# Side-chain replacements in a minibinder against maleylpyruvate isomerase

The target was maleylpyruvate isomerase from *Blastococcus*, possibly a single domain of it.

Target sequence: MFSWLRRREQDEPEIPGMVTSRRRRRDEQPAGPHPALRSTLHHAVLNDTWLFDITEGGFVDAPGTWGPLDPQDCSAQLLRWFDAGLVELHQDDDPSGEALTDPAVDLDYEAADLPLIPFGEARALLADPGRWTDETPDGFAVPVPTERGRDTPVDRWP

Starting binder sequence: MSREEFVRRTLFKIVHAQRLLARNERNLAINRAEAARSRAAGTATPESERDDEFIDRYFRFFIEEFRARIRALEAELQ

Structure prediction before any mutation:
Amino acid sequence: MFSWLRRREQDEPEIPGMVTSRRRRRDEQPAGPHPALRSTLHHAVLNDTWLFDITEGGFVDAPGTWGPLDPQDCSAQLLRWFDAGLVELHQDDDPSGEALTDPAVDLDYEAADLPLIPFGEARALLADPGRWTDETPDGFAVPVPTERGRDTPVDRWP
Amino acid sequence: MSREEFVRRTLFKIVHAQRLLARNERNLAINRAEAARSRAAGTATPESERDDEFIDRYFRFFIEEFRARIRALEAELQ
């Protein structure tokens, strides 16, 4: 069980937030995307992470550990995976406040069980990270691996 | 945004974090049970034990992160 995590341990430099090394100052960072961009986004895709969480640094990979991720870099990477058929989007709607007080609520649901966002709408949303906010339903869209994505080793994701 | 909308949205975020917390707690228990079975069966290797330890740290890390997120969100409702 958890084979995707075992592969990650061998190839991934560290668990997000487990590294305590001092972050480089902004003026010392290399040009181009943050080195942890791909691993952070892959963790987000595997963990039912809202689009607004990805860009606002609210995903459990604390922004201070790696520095903030550029929303345009996140958009470009997620689009590459989406266009490769590895990722799809599902809409996480508010089920109502009743879920907070109802002990019968099934906490074992997955984002893949939520309504699928149609391809064209999903692509437009991924192309426009300015829409990834918690002020509209757009930001509560959740990237999820497709069947092809689950069957593709992470080192083959483009 | 209205106070009512802010409260509803914050409660929705709390419910989502509670679901992910429960998932991570369940996965931690599953991993520990599998590791225990492998040790009892004599099939555990140094490599499999290292994997089990990494996976254990992974789920423990996210359990604490989601607990912290829930506390922070609850504080926002005060």

All structures and effects on binding described here were computed from predictions of the interface, not measured.

## The first helix and the target's N-terminus

The first variant changed binder glutamine 18, which had no steady target contact, to threonine. This was predicted to be neutral, and the starting design remained the baseline. Thr18 also found no partner, which probably explains the indifference.

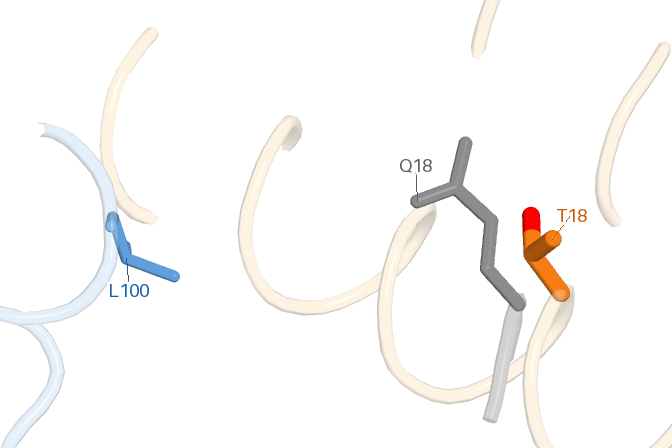
Glutamine 18 to threonine near target Leu100, with the old side chain gray, the new one orange and target residues blue. In every panel, a dashed line is a polar contact in that particular model; the description keeps to bonds found in a majority of the models.

Asparagine 27 to aspartate was paired with phenylalanine 54 to arginine. Asn27 had rested against target Phe2, and Phe54 against target Leu5, Glu9 and Ile15. Predicted affinity was higher, and both replacements entered the baseline. Asp27 stayed on Phe2, while Arg54 hydrogen-bonded to the target backbone at Leu5 and Arg6 and touched Glu14. Arginine may suit this polar stretch despite the nearby target Arg8, although neither replacement was tested alone.

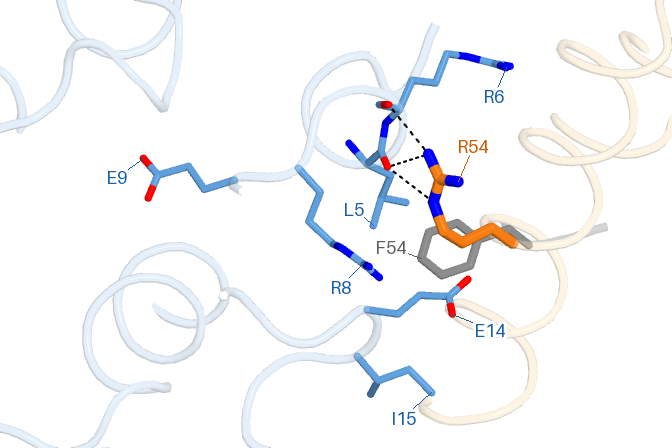
Phenylalanine 54 to arginine, with target Leu5, Arg6, Arg8 and Glu14.

Glutamate 5, which lacked a regular partner, was changed to arginine. The modelled interaction got weaker. Arg5 gained a hydrogen bond to the backbone of target Glu135, so its own contacts did not explain the decline.

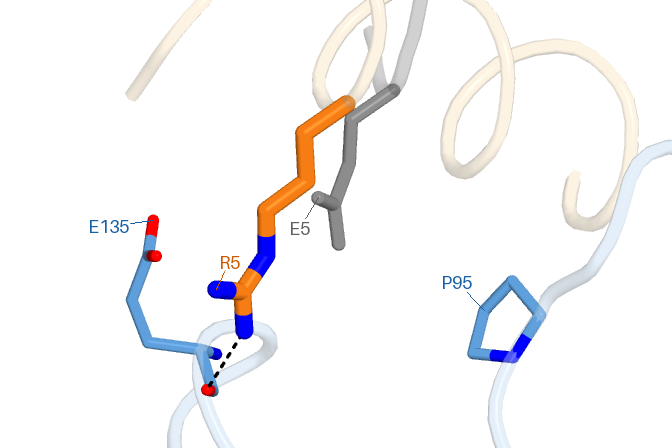
Glutamate 5 to arginine, with target Pro95 and Glu135.

Leucine 11 to glutamate came with arginine 23 to alanine. In the baseline, Leu11 had no lasting contact, whereas Arg23 formed a salt bridge with target Asp48. The pair was predicted to be deleterious. Neither new residue engaged the target; the lost bridge is a plausible cause, though Glu11 may have contributed.

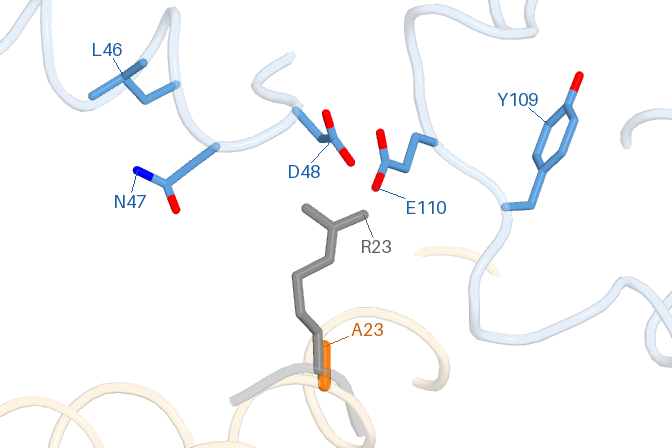
Arginine 23 to alanine, with target Asp48, Tyr109 and Glu110.

## The surfaces around target Phe59 and Trp50

On the second helix, glutamate 65, which only grazed target Val60 and Ala62, was changed to phenylalanine. This was predicted to boost binding and was carried forward. The ring packed against target Phe59 and Ala62, probably covering a nonpolar patch that a carboxylate matched poorly.

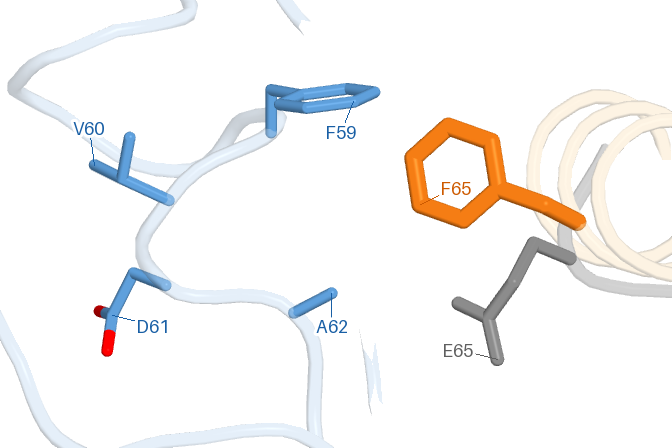
Glutamate 65 to phenylalanine, with target Phe59, Val60 and Ala62.

Phenylalanine 12 to tyrosine was combined with arginine 69 to proline. Phe12 had nestled among target Trp50, Asp92, Asp93, Pro95, Leu100 and Phe140, while Arg69 paired with target Asp53. Predicted affinity was much lower. The binder shifted, with Tyr12 against target Trp50, Pro95, Ser96 and Phe140, and Pro69 against target Ala62. The added hydroxyl, the lost salt bridge or proline's tendency to disrupt helices could each be responsible.

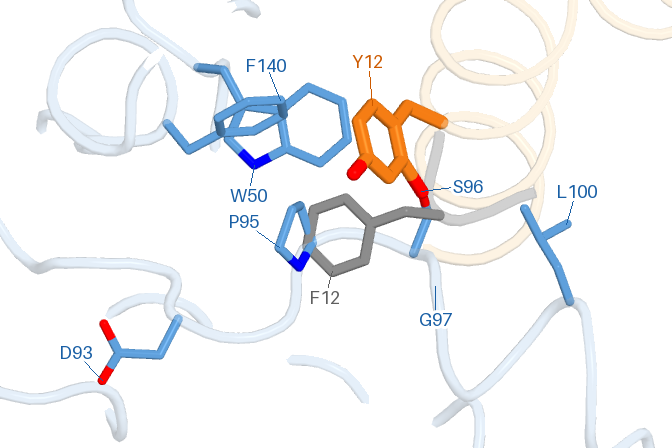
Phenylalanine 12 to tyrosine, with target Trp50, Pro95, Ser96 and Phe140.

The next variant changed histidine 16 to phenylalanine and arginine 54 to glycine. His16 had lain against target Trp50 and Tyr109, hydrogen-bonding to Tyr109 and the Asp48 backbone; Arg54 had bonded to the target's Leu5 backbone. The combination was predicted to be severely damaging. The binder could no longer be placed reliably, perhaps because neither new side chain could supply those hydrogen bonds.

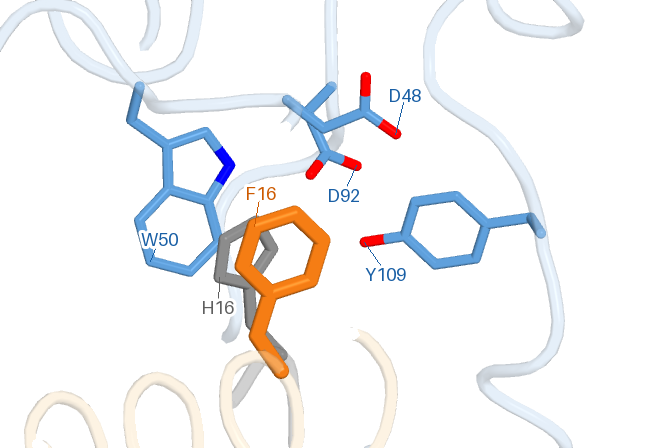
Histidine 16 to phenylalanine, with target Asp48, Trp50 and Tyr109.

Leucine 20, which touched target Tyr109, was changed to isoleucine. The replacement was predicted to be tolerated, but was not kept. Ile20 met target Asn47 and Asp48 instead, apparently an even exchange.

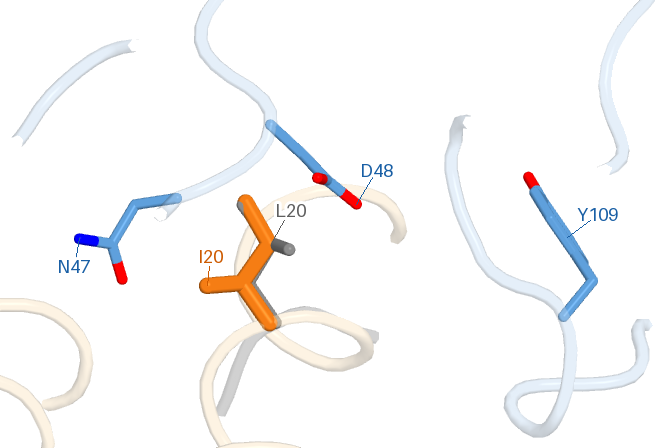
Leucine 20 to isoleucine, with target Asn47, Asp48 and Tyr109.

## The second helix and the interface rim

Binder phenylalanine 59 to leucine accompanied arginine 69 to isoleucine. The ring had leaned on target Phe2, and the arginine had bridged to target Asp53. The modelled interaction became far weaker. In a shifted pose, Leu59 had no stable contact and Ile69 touched the target's Phe59. This nonpolar contact seemingly could not make up for the lost aromatic packing and charge pair.

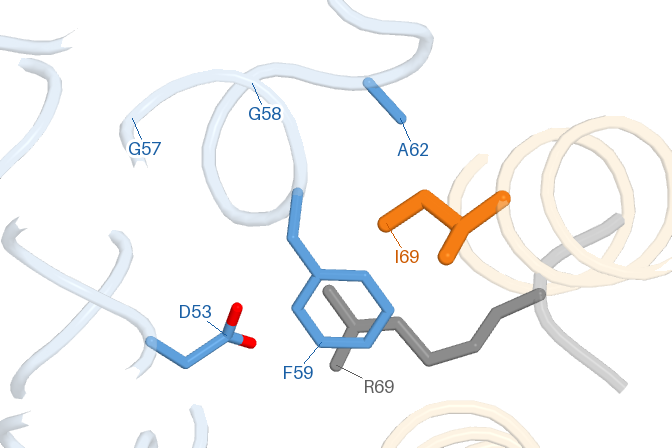
Arginine 69 to isoleucine, with target Asp53, Phe59 and Ala62.

Glutamine 18 to tyrosine and serine 48 to glutamine altered residues that merely brushed target Leu107 and Arg6, respectively. Predicted affinity was about the same, and the baseline stood. Tyr18 reached target Leu100 and Gln48 still skimmed Arg6, suggesting that both positions were peripheral.

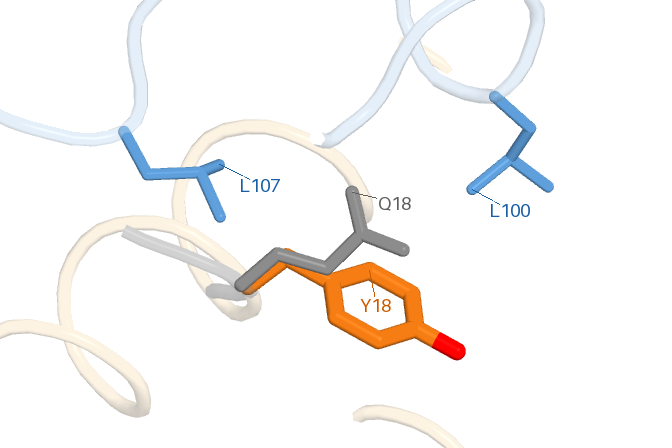
Glutamine 18 to tyrosine, with target Leu100 and Leu107.

Binder phenylalanine 59, the neighbor of target Phe2, was then changed to methionine alone. This was predicted to diminish binding. Met59 still touched Phe2, but binder Ile30 and Asn31 no longer did, so the rigid ring may have helped organize this cluster.

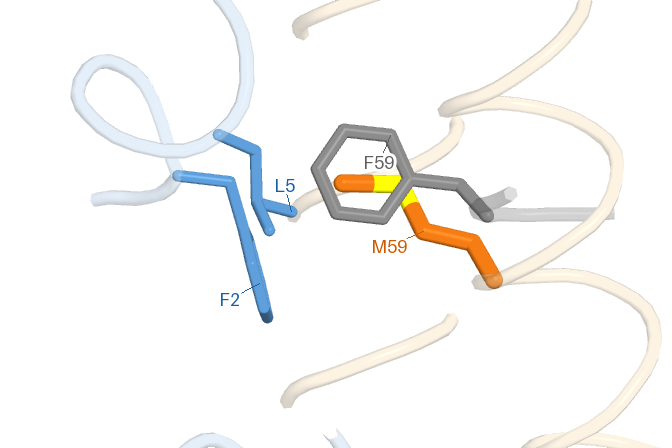
Binder phenylalanine 59 to methionine, with target Phe2 and Leu5.

## Target Trp50, Tyr109 and Phe2

Histidine 16 to tyrosine replaced the residue contacting target Trp50, Tyr109 and the Asp48 backbone. It was predicted to be strongly deleterious, and no dependable binding arrangement emerged. Together with the phenylalanine variant, this suggested that the site needed histidine's compact, hydrogen-bonding ring and that aromatic character was insufficient.

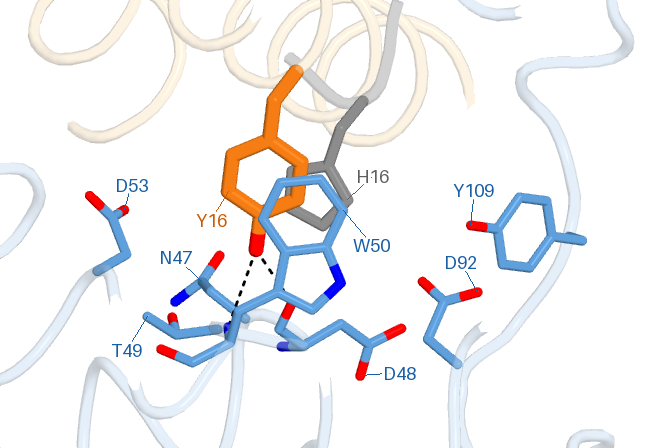
Histidine 16 to tyrosine, with target Asp48, Trp50 and Tyr109.

Arginine 54 to lysine was tried with binder phenylalanine 59 to threonine, altering the partners of the target's Leu5 backbone and Phe2, respectively. Predicted affinity was lower. Lys54 held no steady contact and Thr59 scarcely reached Phe2. Positive charge alone did not preserve the backbone bond, although losing the ring might have been enough to explain the result.

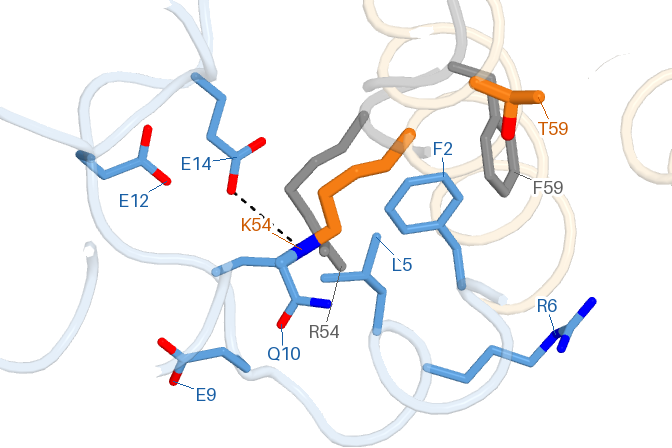
Arginine 54 to lysine and phenylalanine 59 to threonine, with target Phe2, Leu5 and Arg6.

Phenylalanine 12, in the target pocket that included Trp50, Pro95 and Phe140, was changed to aspartate. The modelled interaction weakened sharply. Asp12 touched only target Pro95 and Ser96, and binder His16 lost its hydrogen bonds. A short carboxylate probably could not fill the pocket and may have been repelled by target Asp92 and Asp93.

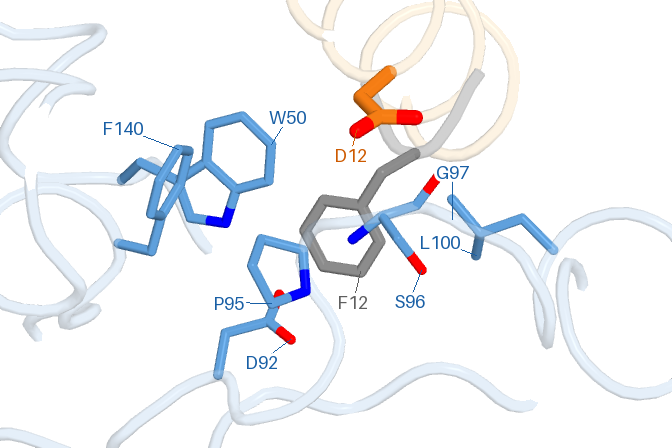
Phenylalanine 12 to aspartate, with target Trp50, Pro95, Ser96 and Phe140.

Phenylalanine 12 to asparagine altered the same pocket, while isoleucine 30 to glutamate replaced a residue lying against target Met1 and Phe2. Together they were predicted to be damaging. Asn12 hydrogen-bonded to the target backbone at Pro95, Glu98 and Leu100, and Glu30 made only glancing contact with Phe2. The new bonds apparently did not repay the nonpolar packing lost across both sites.

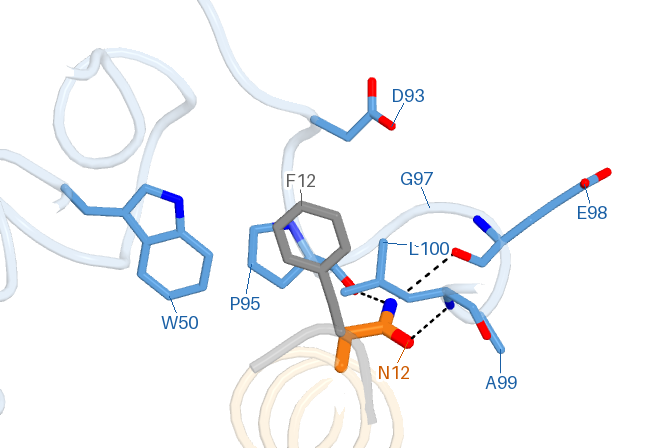
Phenylalanine 12 to asparagine, with target Trp50, Pro95, Glu98 and Leu100.

## The acidic patches around target Asp48 and Asp134

Arginine 23 to methionine was combined with phenylalanine 65 to isoleucine. Arg23 had bridged target Asp48 and Glu110 and bonded to the Tyr109 backbone, while Phe65 covered target Phe59 and Ala62. The pair was predicted to diminish binding greatly. Met23 only brushed target Asn47 and Asp48, and Ile65 hardly met Ala62, so two separate anchors had probably been weakened.

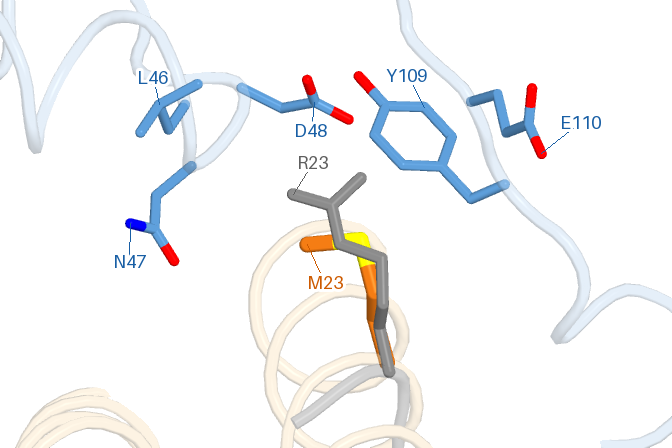
Arginine 23 to methionine, with target Asn47, Asp48, Tyr109 and Glu110.

Lysine 13 to leucine came with phenylalanine 61 to leucine. Lys13 had lain along target Trp50 and Phe52 and formed a salt bridge with Asp134; Phe61 had touched target Ile15 and Pro16. The modelled interaction got weaker. Leu13 kept the aromatic neighbors but lost Asp134, and Leu61 retained only Ile15. The cost could not be assigned to either replacement.

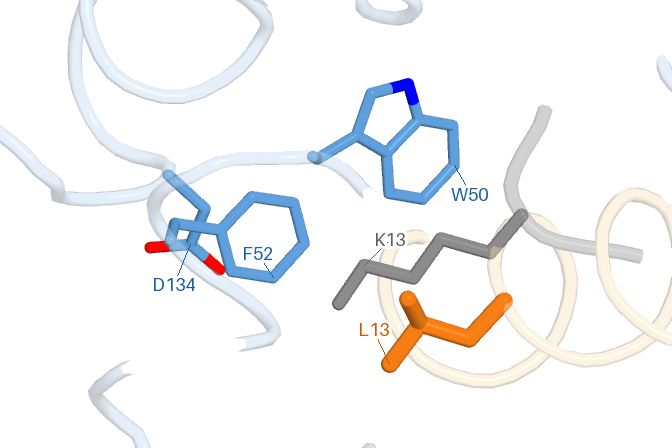
Lysine 13 to leucine, with target Trp50, Phe52 and Asp134.

Glutamate 5 to arginine was then combined with lysine 13 to leucine. Glu5 was still unengaged in the baseline, and Lys13 still contacted target Trp50, Phe52 and Asp134. This pairing was predicted to be beneficial and became the baseline. Arg5 formed salt bridges with target Glu56, Asp134 and Glu135, while Leu13 packed against target Trp50, Phe52 and Asp53. Each replacement had appeared in a less favorable variant, so context seemed to matter. Removing the lysine may have freed the acidic patch for Arg5, although the baseline had also gained Phe65 since Arg5 was first tried.

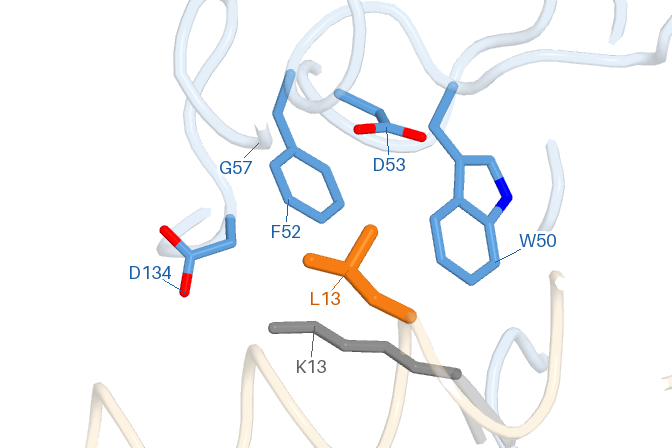
Lysine 13 to leucine, with target Trp50, Phe52, Asp53 and Asp134.

Binder arginine 8, in marginal contact with target Asp134, was changed to serine. Predicted affinity was far lower, and the replacement was dropped. Ser8 had no stable partner. So small a loss of contact did not explain the effect, though longer-range attraction to the acidic patch may have mattered.

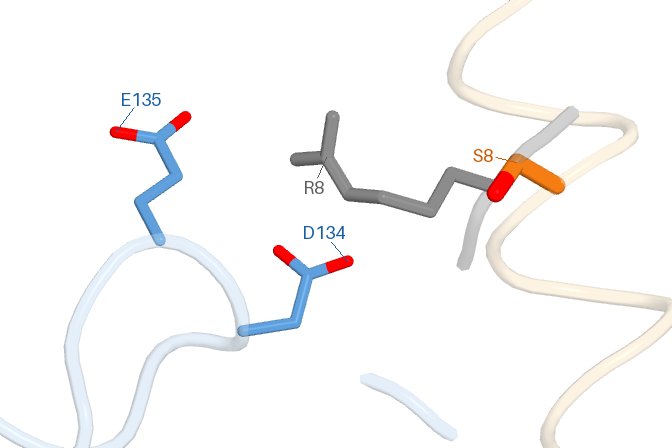
Binder arginine 8 to serine, with target Asp134 and Glu135.

## The interface as a whole

The best design carried glutamate 5 to arginine, lysine 13 to leucine, asparagine 27 to aspartate, phenylalanine 54 to arginine and glutamate 65 to phenylalanine. Its interface was modelled with confidence, and its predicted affinity was far higher than that of the starting binder.

Final binder sequence: MSRERFVRRTLFLIVHAQRLLARNERDLAINRAEAARSRAAGTATPESERDDERIDRYFRFFIEFFRARIRALEAELQ

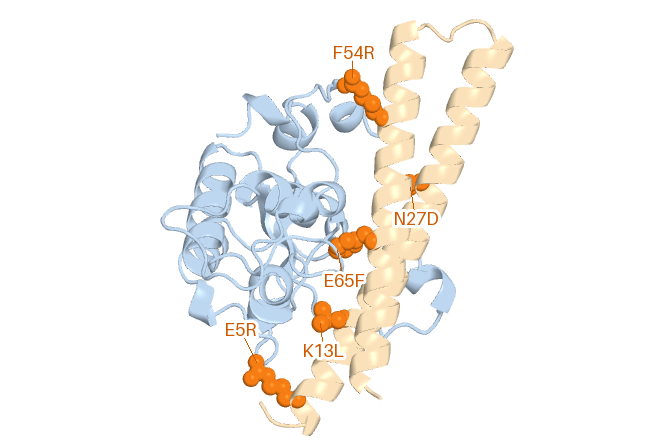
The final complex, with the target pale blue, the binder pale orange and side chains that differ from the start as orange spheres.

On the binder's first helix, the predictions favored phenylalanine at 12 and histidine at 16, both against target Trp50, with the histidine bonding to the target's Asp48 backbone. Around this core they favored arginines facing acidic target residues: Arg23 at Asp48 and Glu110, Arg8 near Asp134, and Arg5, when accompanied by Leu13, at Glu56, Asp134 and Glu135.

On the second helix, they favored aromatic rings, with binder Phe59 on target Phe2 and binder Phe65 on target Phe59. Binder Asp27 and Arg54 were supported as a pair, and the case for keeping Ile30, Phe61 and Arg69 likewise rested on double replacements. Positions 18, 20 and 48 accepted the changes tried.

The predictions argued against small polar residues at 12, larger rings at 16, nonaromatic residues at 59 or 65, and removal of the arginines at 8, 23 or 69.